# Shaping a nanobody against a scabin-related ADP-ribosyltransferase

The starting design is a 114-residue nanobody (VHH) that sets all three binding loops, CDR1 to CDR3, against strands and neighbouring loops of a scabin-related ADP-ribosyltransferase from Morganellaceae.

Starting nanobody: QVQLVESGGGLVQAGGSLRLSCAASGSNSFLYLEGWYRQAPGKQRELVAAILAFGDTLYADSVKGRFTLSRDNAKNTVYLQMNSLKPEDTAVYYCNVIGTYEYWGQGTQVTVSS

Target: MAGGKGNKGEITYRGDTRGPDEIFNEGFKPRGTSTDLYKHTLDNQNPPSNFVSTSSSQGVAAEFGSEFYTSNGYVYAIKDRKGIGIDVNAALGRSSPHASEVEIAFPGGIKSDNILGVSPINEKGDFVGHTILNPKYYGN

Predicted structure:
Amino acid sequence: MAGGKGNKGEITYRGDTRGPDEIFNEGFKPRGTSTDLYKHTLDNQNPPSNFVSTSSSQGVAAEFGSEFYTSNGYVYAIKDRKGIGIDVNAALGRSSPHASEVEIAFPGGIKSDNILGVSPINEKGDFVGHTILNPKYYGN
Amino acid sequence: QVQLVESGGGLVQAGGSLRLSCAASGSNSFLYLEGWYRQAPGKQRELVAAILAFGDTLYADSVKGRFTLSRDNAKNTVYLQMNSLKPEDTAVYYCNVIGTYEYWGQGTQVTVSS
């Protein structure tokens, strides 16, 4: 757990089908309270995980945001202001189950003022339309 | 990794023009945002203009039609052309680049005298 802590200020990406009307107001909430990172990577619902997943890769985020290329969705850009994100591959080592996801996991979720903006994507994972900047973001 | 070199600020009379430059050195990996913010004494920092990763360009309402943001890809440089300057444009102008990390320039003073 202590290993793999992310870098303060790093920008990561989260794909999600929920739109900015909800996410810019609520942020990304964890499902539960489990701090077991390995179990989170296998099944984030059982037990419900305290981590919210992001990726350092926009492409991975787009894959998740399009529900693996089956629907339209969104990619959110997140600033890890305090360096609290966990680099899952670094933390779990060579045994990380989904190394290609390049996951940065956020314990306790992601507050709305850490979300820079959102970019709509189509079912092919292509960025479409216009990026919307989050008015609650204070980017200094 | 990324260094920002700002230039072009200074003192100008109202109605005049200035062109700010922000040259980025280092990696040319994906950029989420390139642009300019400004801050006058006692005021909050505000967005002036930005180029976003997917081709959008945003302008603050107070500068639309007077300021133009452009990019020279070969020089990895962003320009802010500021025309019809007003005393209320007086501020420190900061280059802002967001990629893997967020970078800020040191700021350049623009002073518009009446």

Residues are numbered sequentially along each chain, not by an antibody scheme. In CDR1, Phe30 rests on target Gln58, and Tyr32 on target Ala77 and Leu116. CDR2 lies along the target loop from Phe127 to Leu133. In CDR3, Ile98 touches target Ile11 and Leu116, Thr100 pairs backbones with target Ile11, and Glu102 forms a salt bridge with target Lys79.

Each step mutates the template, meaning the best design so far. All structures and changes in binding come from computation, not experiment.

## Step 1. Leu52 to Phe

Q: What does an aromatic ring do at this CDR2 position?

A: Predicted affinity increases greatly, and the variant becomes the template. Leu52 touches target Thr131, whereas Phe52 also reaches target Leu133, and binder Asp56 trades packing against target His130 for another hydrogen bond to Thr131. The broader ring probably covers this patch more fully.

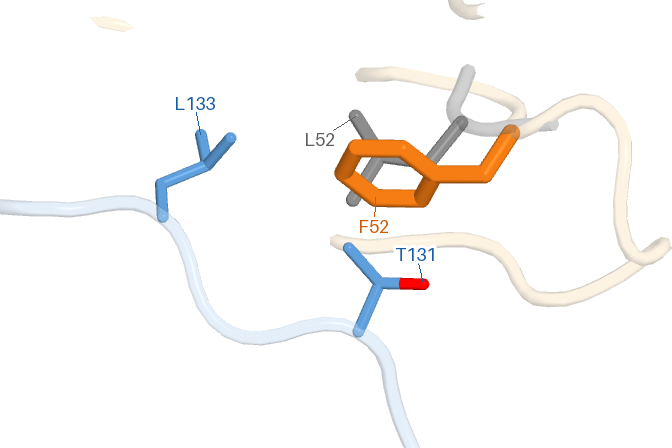
Leu52 to Phe beside target Thr131 and Leu133, with the old side chain gray, the new one orange and target residues blue. Dashes in these pictures mark polar contacts in a single prediction; the text follows the consensus of the predictions, so the two can differ.

## Step 2. Ala53 to Ile

Q: How does a larger hydrophobic side chain fare next door?

A: The variant is less likely to bind, by the model, and is set aside. Ala53 has no stable contact, while Ile53 meets target Gln58. That added contact does not explain the loss.

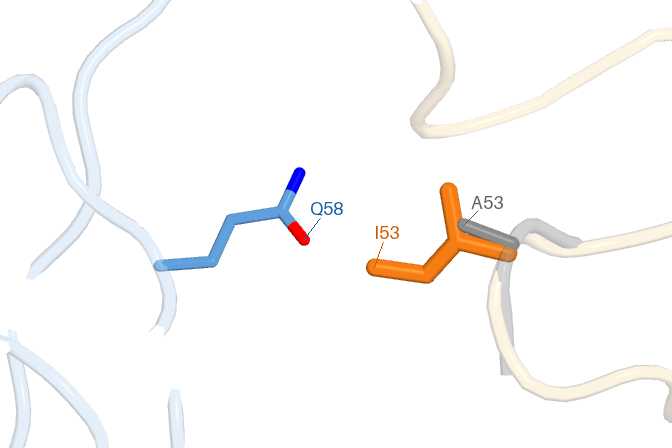
Ala53 to Ile, with target Gln58.

## Step 3. Mutations in all three loops

Q: What comes of combining Tyr32 to Trp, Ala53 to Ile, Phe54 to Ala and Thr100 to Asn?

A: Predicted binding is improved, and all four enter the template. Trp32 keeps tyrosine's contacts with target Tyr13, Ala77 and Leu116, adds Gly117, Thr131 and Leu133, and hydrogen-bonds to Ser119. Its large indole offers both a nonpolar face and a hydrogen-bond donor.

Ile53 now rests on target Phe127, Ala54 touches target Phe127 and Val128, and Asn100 preserves the backbone pairing. Trp32 is a plausible contributor, but no mutation can be credited alone. Notice that Ile53, unfavorable by itself, is accommodated in this company.

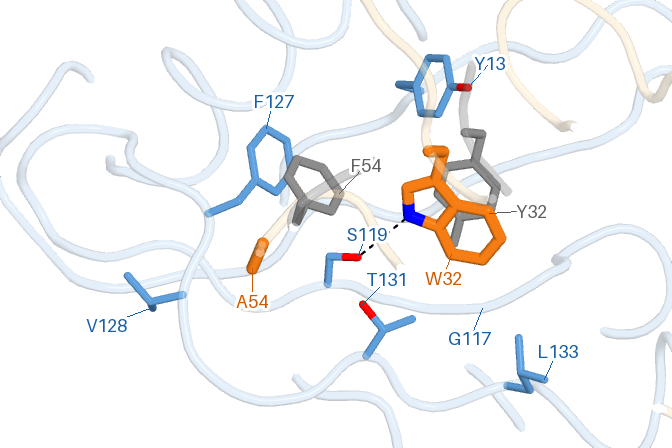
Tyr32 to Trp and Phe54 to Ala, with target Tyr13, Gly117, Ser119, Phe127, Val128, Thr131 and Leu133.

## Step 4. Ile98 to Trp

Q: What happens with tryptophan at this CDR3 position?

A: There is a large predicted loss, so Ile98 stays. Isoleucine sits against target Ile11 and Leu116, but tryptophan finds no lasting contact. The nanobody shifts, and its Trp32 loses target Leu116. The double ring is probably too bulky for this spot.

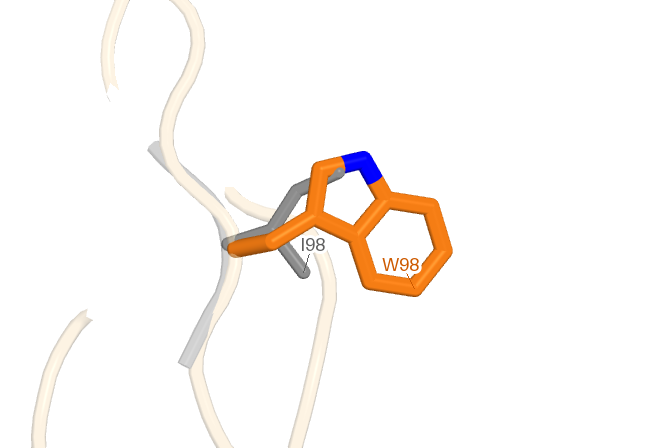
Ile98 to Trp, with the old binder laid onto the new pose and no target residue close enough to draw.

## Step 5. Mutations in CDR2 and CDR3

Q: How do Phe52 to Leu, Ala54 to Asn, Gly99 to Lys and Tyr101 to Phe fare together?

A: Predicted affinity decreases sharply, and the template stands. Leu52 gives up target Leu133, while binder Trp32 loses both that residue and its bond to target Ser119. Asn54 gains a bond to the backbone of target Gly129, Lys99 keeps the backbone bond to target Tyr13, and Phe101 loses the bond to target Asn7. Undoing step 1 probably accounts for part of the cost.

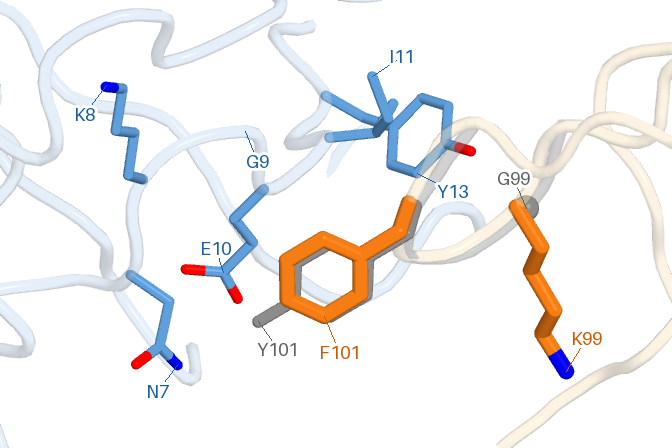
Tyr101 to Phe and Gly99 to Lys, with target Asn7 through Ile11 and Tyr13.

## Step 6. Three arginines and a phenylalanine

Q: What is the effect of Phe52 to Arg, Leu58 to Phe, Asn100 to Arg and Tyr101 to Arg?

A: The set is predicted to diminish binding greatly and is dropped. Arg100 and Arg101 form salt bridges with target Glu10, and Phe58 makes no stable contact. Arg52 bonds to target His130 and Thr131 but leaves Leu133, and binder Asp56 loses its hold on that loop. Surface salt bridges compete with water and may not repay the disruption in CDR2.

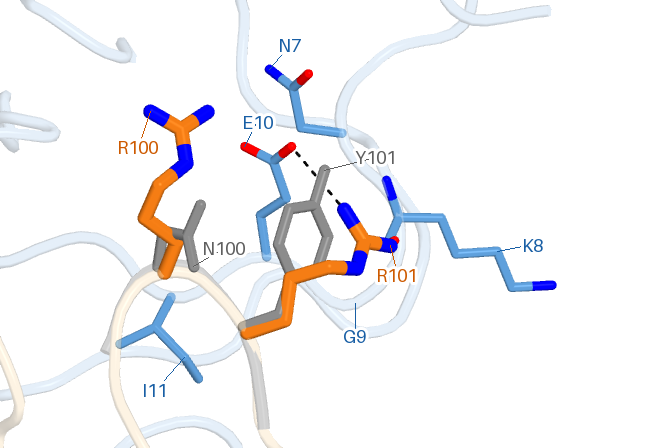
Tyr101 to Arg and Asn100 to Arg, with target Asn7 through Ile11.

## Step 7. Glu34 to Arg

Q: Does reversing a charge in CDR1 matter?

A: Predicted binding is essentially unchanged, and Glu34 remains. Neither side chain holds a contact with the target, which may explain the indifference.

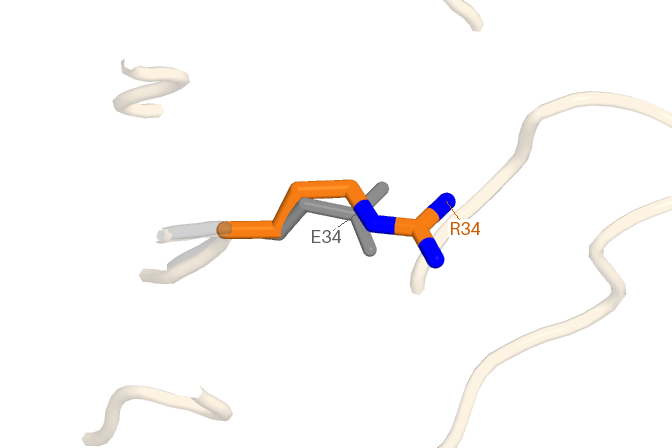
Glu34 to Arg, with no target residue close enough to draw.

## Step 8. Gly99 to Leu

Q: What does adding a side chain here in CDR3 do?

A: Predicted affinity holds about level, so the template keeps glycine. Both residues bond to target Tyr13 through their backbone, and the leucine side chain adds no contact.

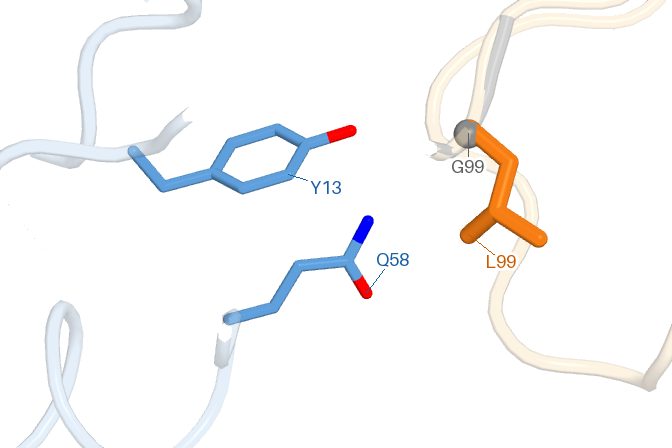
Gly99 to Leu, with target Tyr13 and Gln58.

## Step 9. Mutations in all three loops

Q: What follows from Leu31 to Asp, Trp32 to Tyr, Phe52 to Met and Gly99 to Met?

A: Predicted binding is reduced, and none is kept. Tyr32 retains target Tyr13, Ala77 and Ser119 but loses Leu116, Gly117, Thr131 and Leu133. Met52 and Met99 preserve their predecessors' contacts, Asp31 has no stable partner, and binder Asp56 loses a bond to target Thr131. The smaller footprint at binder position 32 is a likely factor.

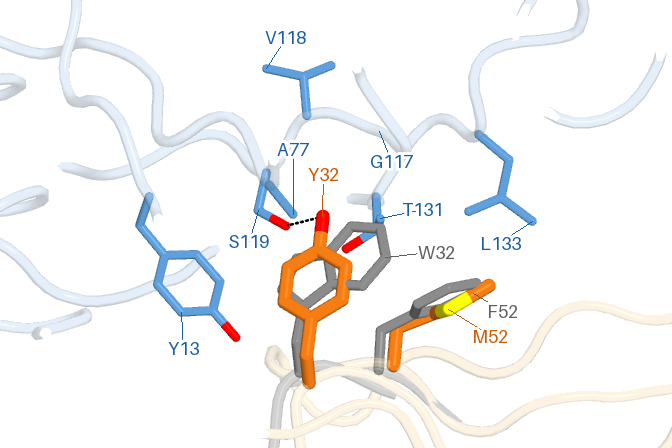
Trp32 to Tyr and Phe52 to Met, with target residues including Tyr13, Ala77, Ser119, Thr131 and Leu133.

## Step 10. Mutations in CDR1 and CDR2

Q: How do Asn28 to Ile, Phe30 to Gly and Leu58 to Ser affect the design?

A: They bring a predicted gain and form the new template. Gly30 keeps its backbone bond to target Gln58 and adds one to target Tyr13, while the backbone of binder Leu31 now bonds to Gln58 too. Ile28 and Ser58 make no lasting target contact. A slight resettling of CDR1 may help, though the mutations are not tested separately.

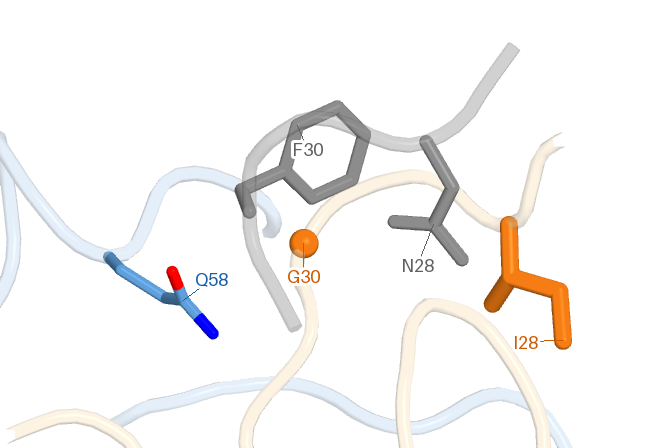
Phe30 to Gly and Asn28 to Ile, with target Gln58.

## Step 11. Two aspartates and a serine

Q: What do Ala54 to Asp, Asn100 to Ser and Glu102 to Asp do together?

A: By the model, this variant is far less likely to bind, and it is discarded. Asp54 bonds to target Thr131, while binder Asp56 loses its bonds there and gains one to target His130. Asp102 keeps the salt bridge and the bond to target Tyr137 but no longer packs against that ring. Ser100 preserves the backbone pairing, while binder Gly30 loses target Tyr13. Competition between the CDR2 aspartates and the shorter reach of Asp102 may both contribute.

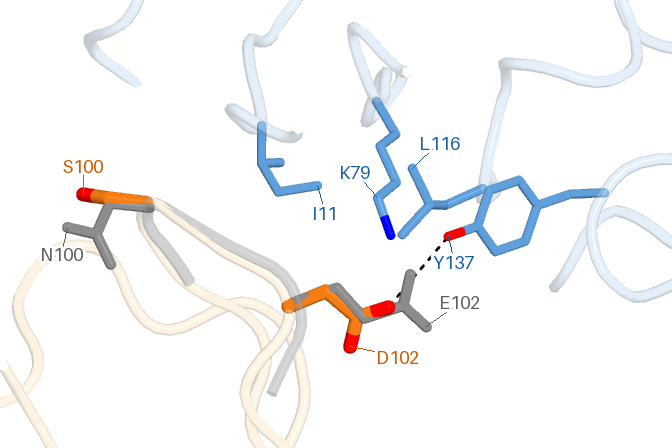
Glu102 to Asp and Asn100 to Ser, with target Ile11, Lys79, Leu116 and Tyr137.

## Step 12. Gly30 to Ser

Q: How does a small polar side chain fare here in CDR1?

A: There is no clear predicted gain or loss, and Gly30 stays. Serine keeps the backbone bonds to target Tyr13 and Gln58 and also leans on Gln58. Those bonds evidently do not require glycine.

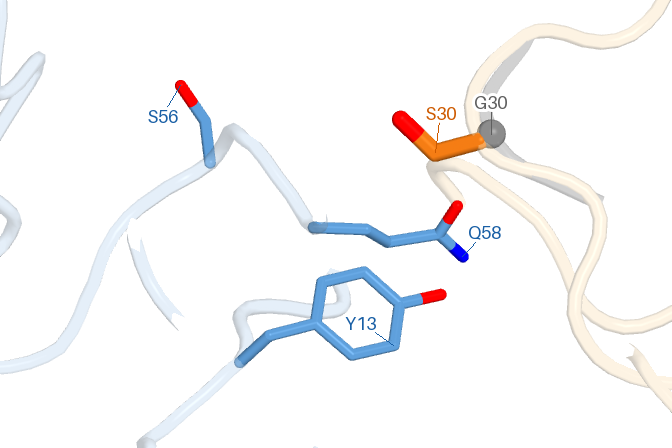
Gly30 to Ser, with target Tyr13, Ser56 and Gln58.

## Step 13. Mutations in CDR2 and CDR3

Q: What results from Ala54 to Ser, Asp56 to Gly, Ile98 to Tyr and Tyr101 to His?

A: Predicted affinity decreases, leaving the template as it is. Ser54 and Tyr98 keep the existing packing and add hydrogen bonds to target Gly129 and Tyr138, respectively. However, Gly56 loses target His130 and Thr131, His101 loses target Gly9, and binder Phe52 moves from target Leu133 to His130. The losses appear to outweigh the new bonds.

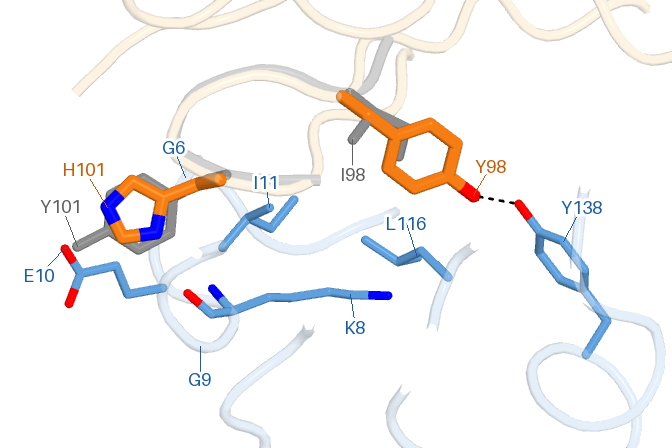
Tyr101 to His and Ile98 to Tyr, with target residues including Gly9, Glu10, Ile11, Leu116 and Tyr138.

## Step 14. Tyr101 to Phe

Q: Does removing this CDR3 hydroxyl make a difference?

A: The model finds the variant about as likely to bind, and Tyr101 is retained. Both rings lie on target Gly9 and Glu10, and phenylalanine also touches target Asn7. The hydroxyl seems dispensable in this template.

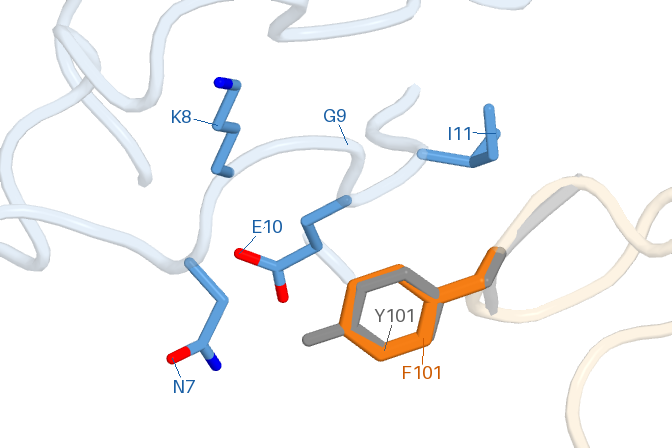
Tyr101 to Phe, with target Asn7 through Ile11.

## Step 15. Asp56 to Thr

Q: What happens when this CDR2 acid becomes neutral but stays polar?

A: Predicted binding is about unchanged, so Asp56 stays. Threonine still touches target His130 and exchanges the bonds to target Thr131 for one to the Gly129 backbone. Binder Leu33 picks up target Leu133 as Phe52 leaves it. A polar hold on this loop may matter more than the charge.

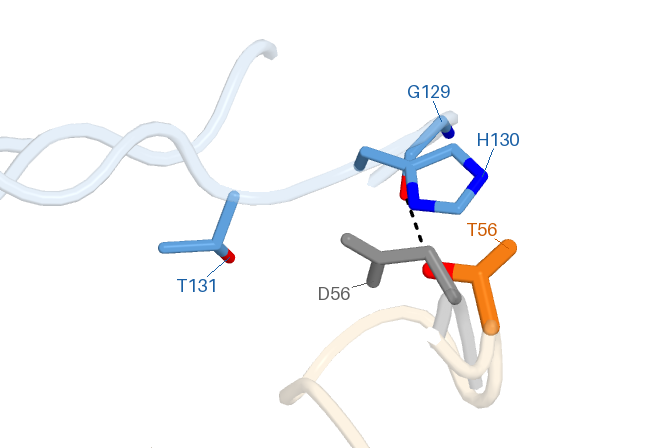
Asp56 to Thr, with target Gly129, His130 and Thr131.

## Step 16. One mutation in each loop

Q: How does the design respond to Leu31 to Ile, Ala54 to Asp and Gly99 to Pro?

A: Predicted binding is greatly reduced, and the set is rejected. The model cannot place the nanobody reliably, so its contacts are unknown. Proline restricts the backbone and lacks an amide hydrogen, which could upset the bond from binder position 99 to target Tyr13. Asp54 also appears in step 11, but is isolated in neither case.

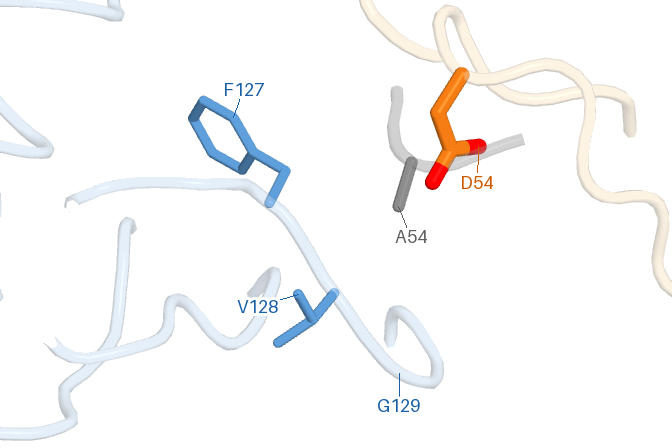
Ala54 to Asp, with the variant laid onto the earlier design's pose beside target Phe127, Val128 and Gly129.

## Step 17. Mutations in all three loops

Q: What comes of Trp32 to Thr, Asp56 to Met, Tyr101 to Gln and Glu102 to Tyr?

A: The predicted loss is large, and the template is kept. No dependable pose emerges. The mutations remove the broad ring of Trp32, the polar group of Asp56, the ring of Tyr101 and the charge that pairs with target Lys79, any of which could contribute.

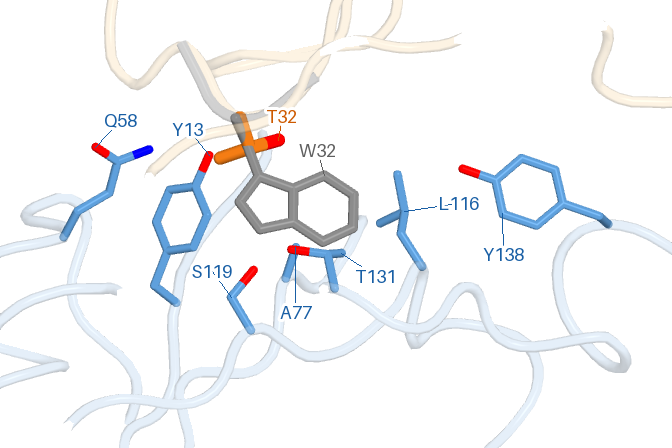
Trp32 to Thr, with the variant laid onto the earlier design's pose near target residues including Tyr13, Ala77, Leu116 and Ser119.

## Step 18. Mutations in CDR1 and CDR3

Q: What is the effect of Leu31 to Tyr, Trp32 to Val and Tyr101 to Asn?

A: They are predicted to diminish binding sharply and are not adopted. The pose is too uncertain to read contacts from. Valine is probably too small to span the surface that Trp32 covers, though the other mutations may share the cost.

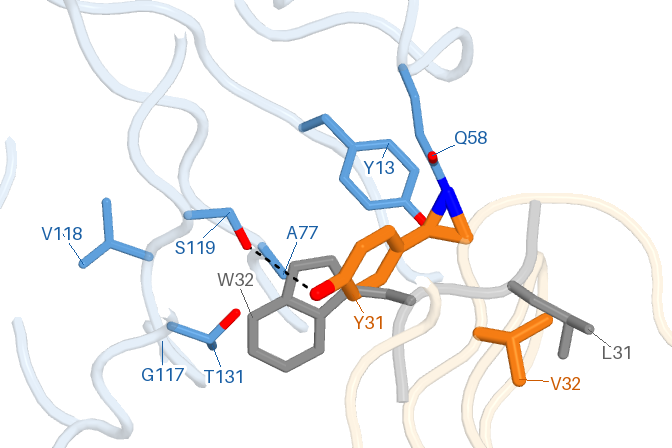
Trp32 to Val and Leu31 to Tyr, with target residues including Tyr13, Gln58, Ala77, Ser119 and Thr131.

## What this target wants from a binder

The best design overall is the template from step 10, which has a confidently modelled interface and much better predicted binding than the start. It carries Asn28 to Ile, Phe30 to Gly, Tyr32 to Trp, Leu52 to Phe, Ala53 to Ile, Phe54 to Ala, Leu58 to Ser and Thr100 to Asn.

Final nanobody: QVQLVESGGGLVQAGGSLRLSCAASGSISGLWLEGWYRQAPGKQRELVAAIFIAGDTSYADSVKGRFTLSRDNAKNTVYLQMNSLKPEDTAVYYCNVIGNYEYWGQGTQVTVSS

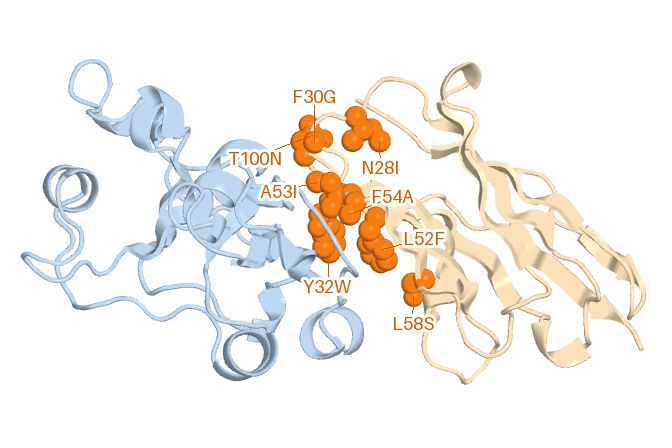
The final complex, with the target pale blue, the binder pale orange and side chains that differ from the start as orange spheres.

The predictions favor an aromatic core on the binder: Trp32 spanning the target surface from Tyr13 and Leu116 to Leu133, and Phe52 covering target Thr131 and Leu133. Only Phe52 shows a predicted gain as a lone mutation.

Around that core, they favor a compact hydrophobic residue at binder position 98, a polar one such as Asp or Thr at 56, Tyr or Phe at 101, and Glu at 102 to reach target Lys79 and Tyr137. Binder Ile53 and Ala54 cover target Phe127. Binder positions 30, 31, 99 and 100 work through their backbones, with Gly or Ser serving at 30 and Gly or Leu at 99.

The predictions argue against Trp at binder position 98. Less certainly, since these occur only in combinations, they also disfavor small residues at 32, Arg at 52, Asp at 54, Gly at 56 and Pro at 99.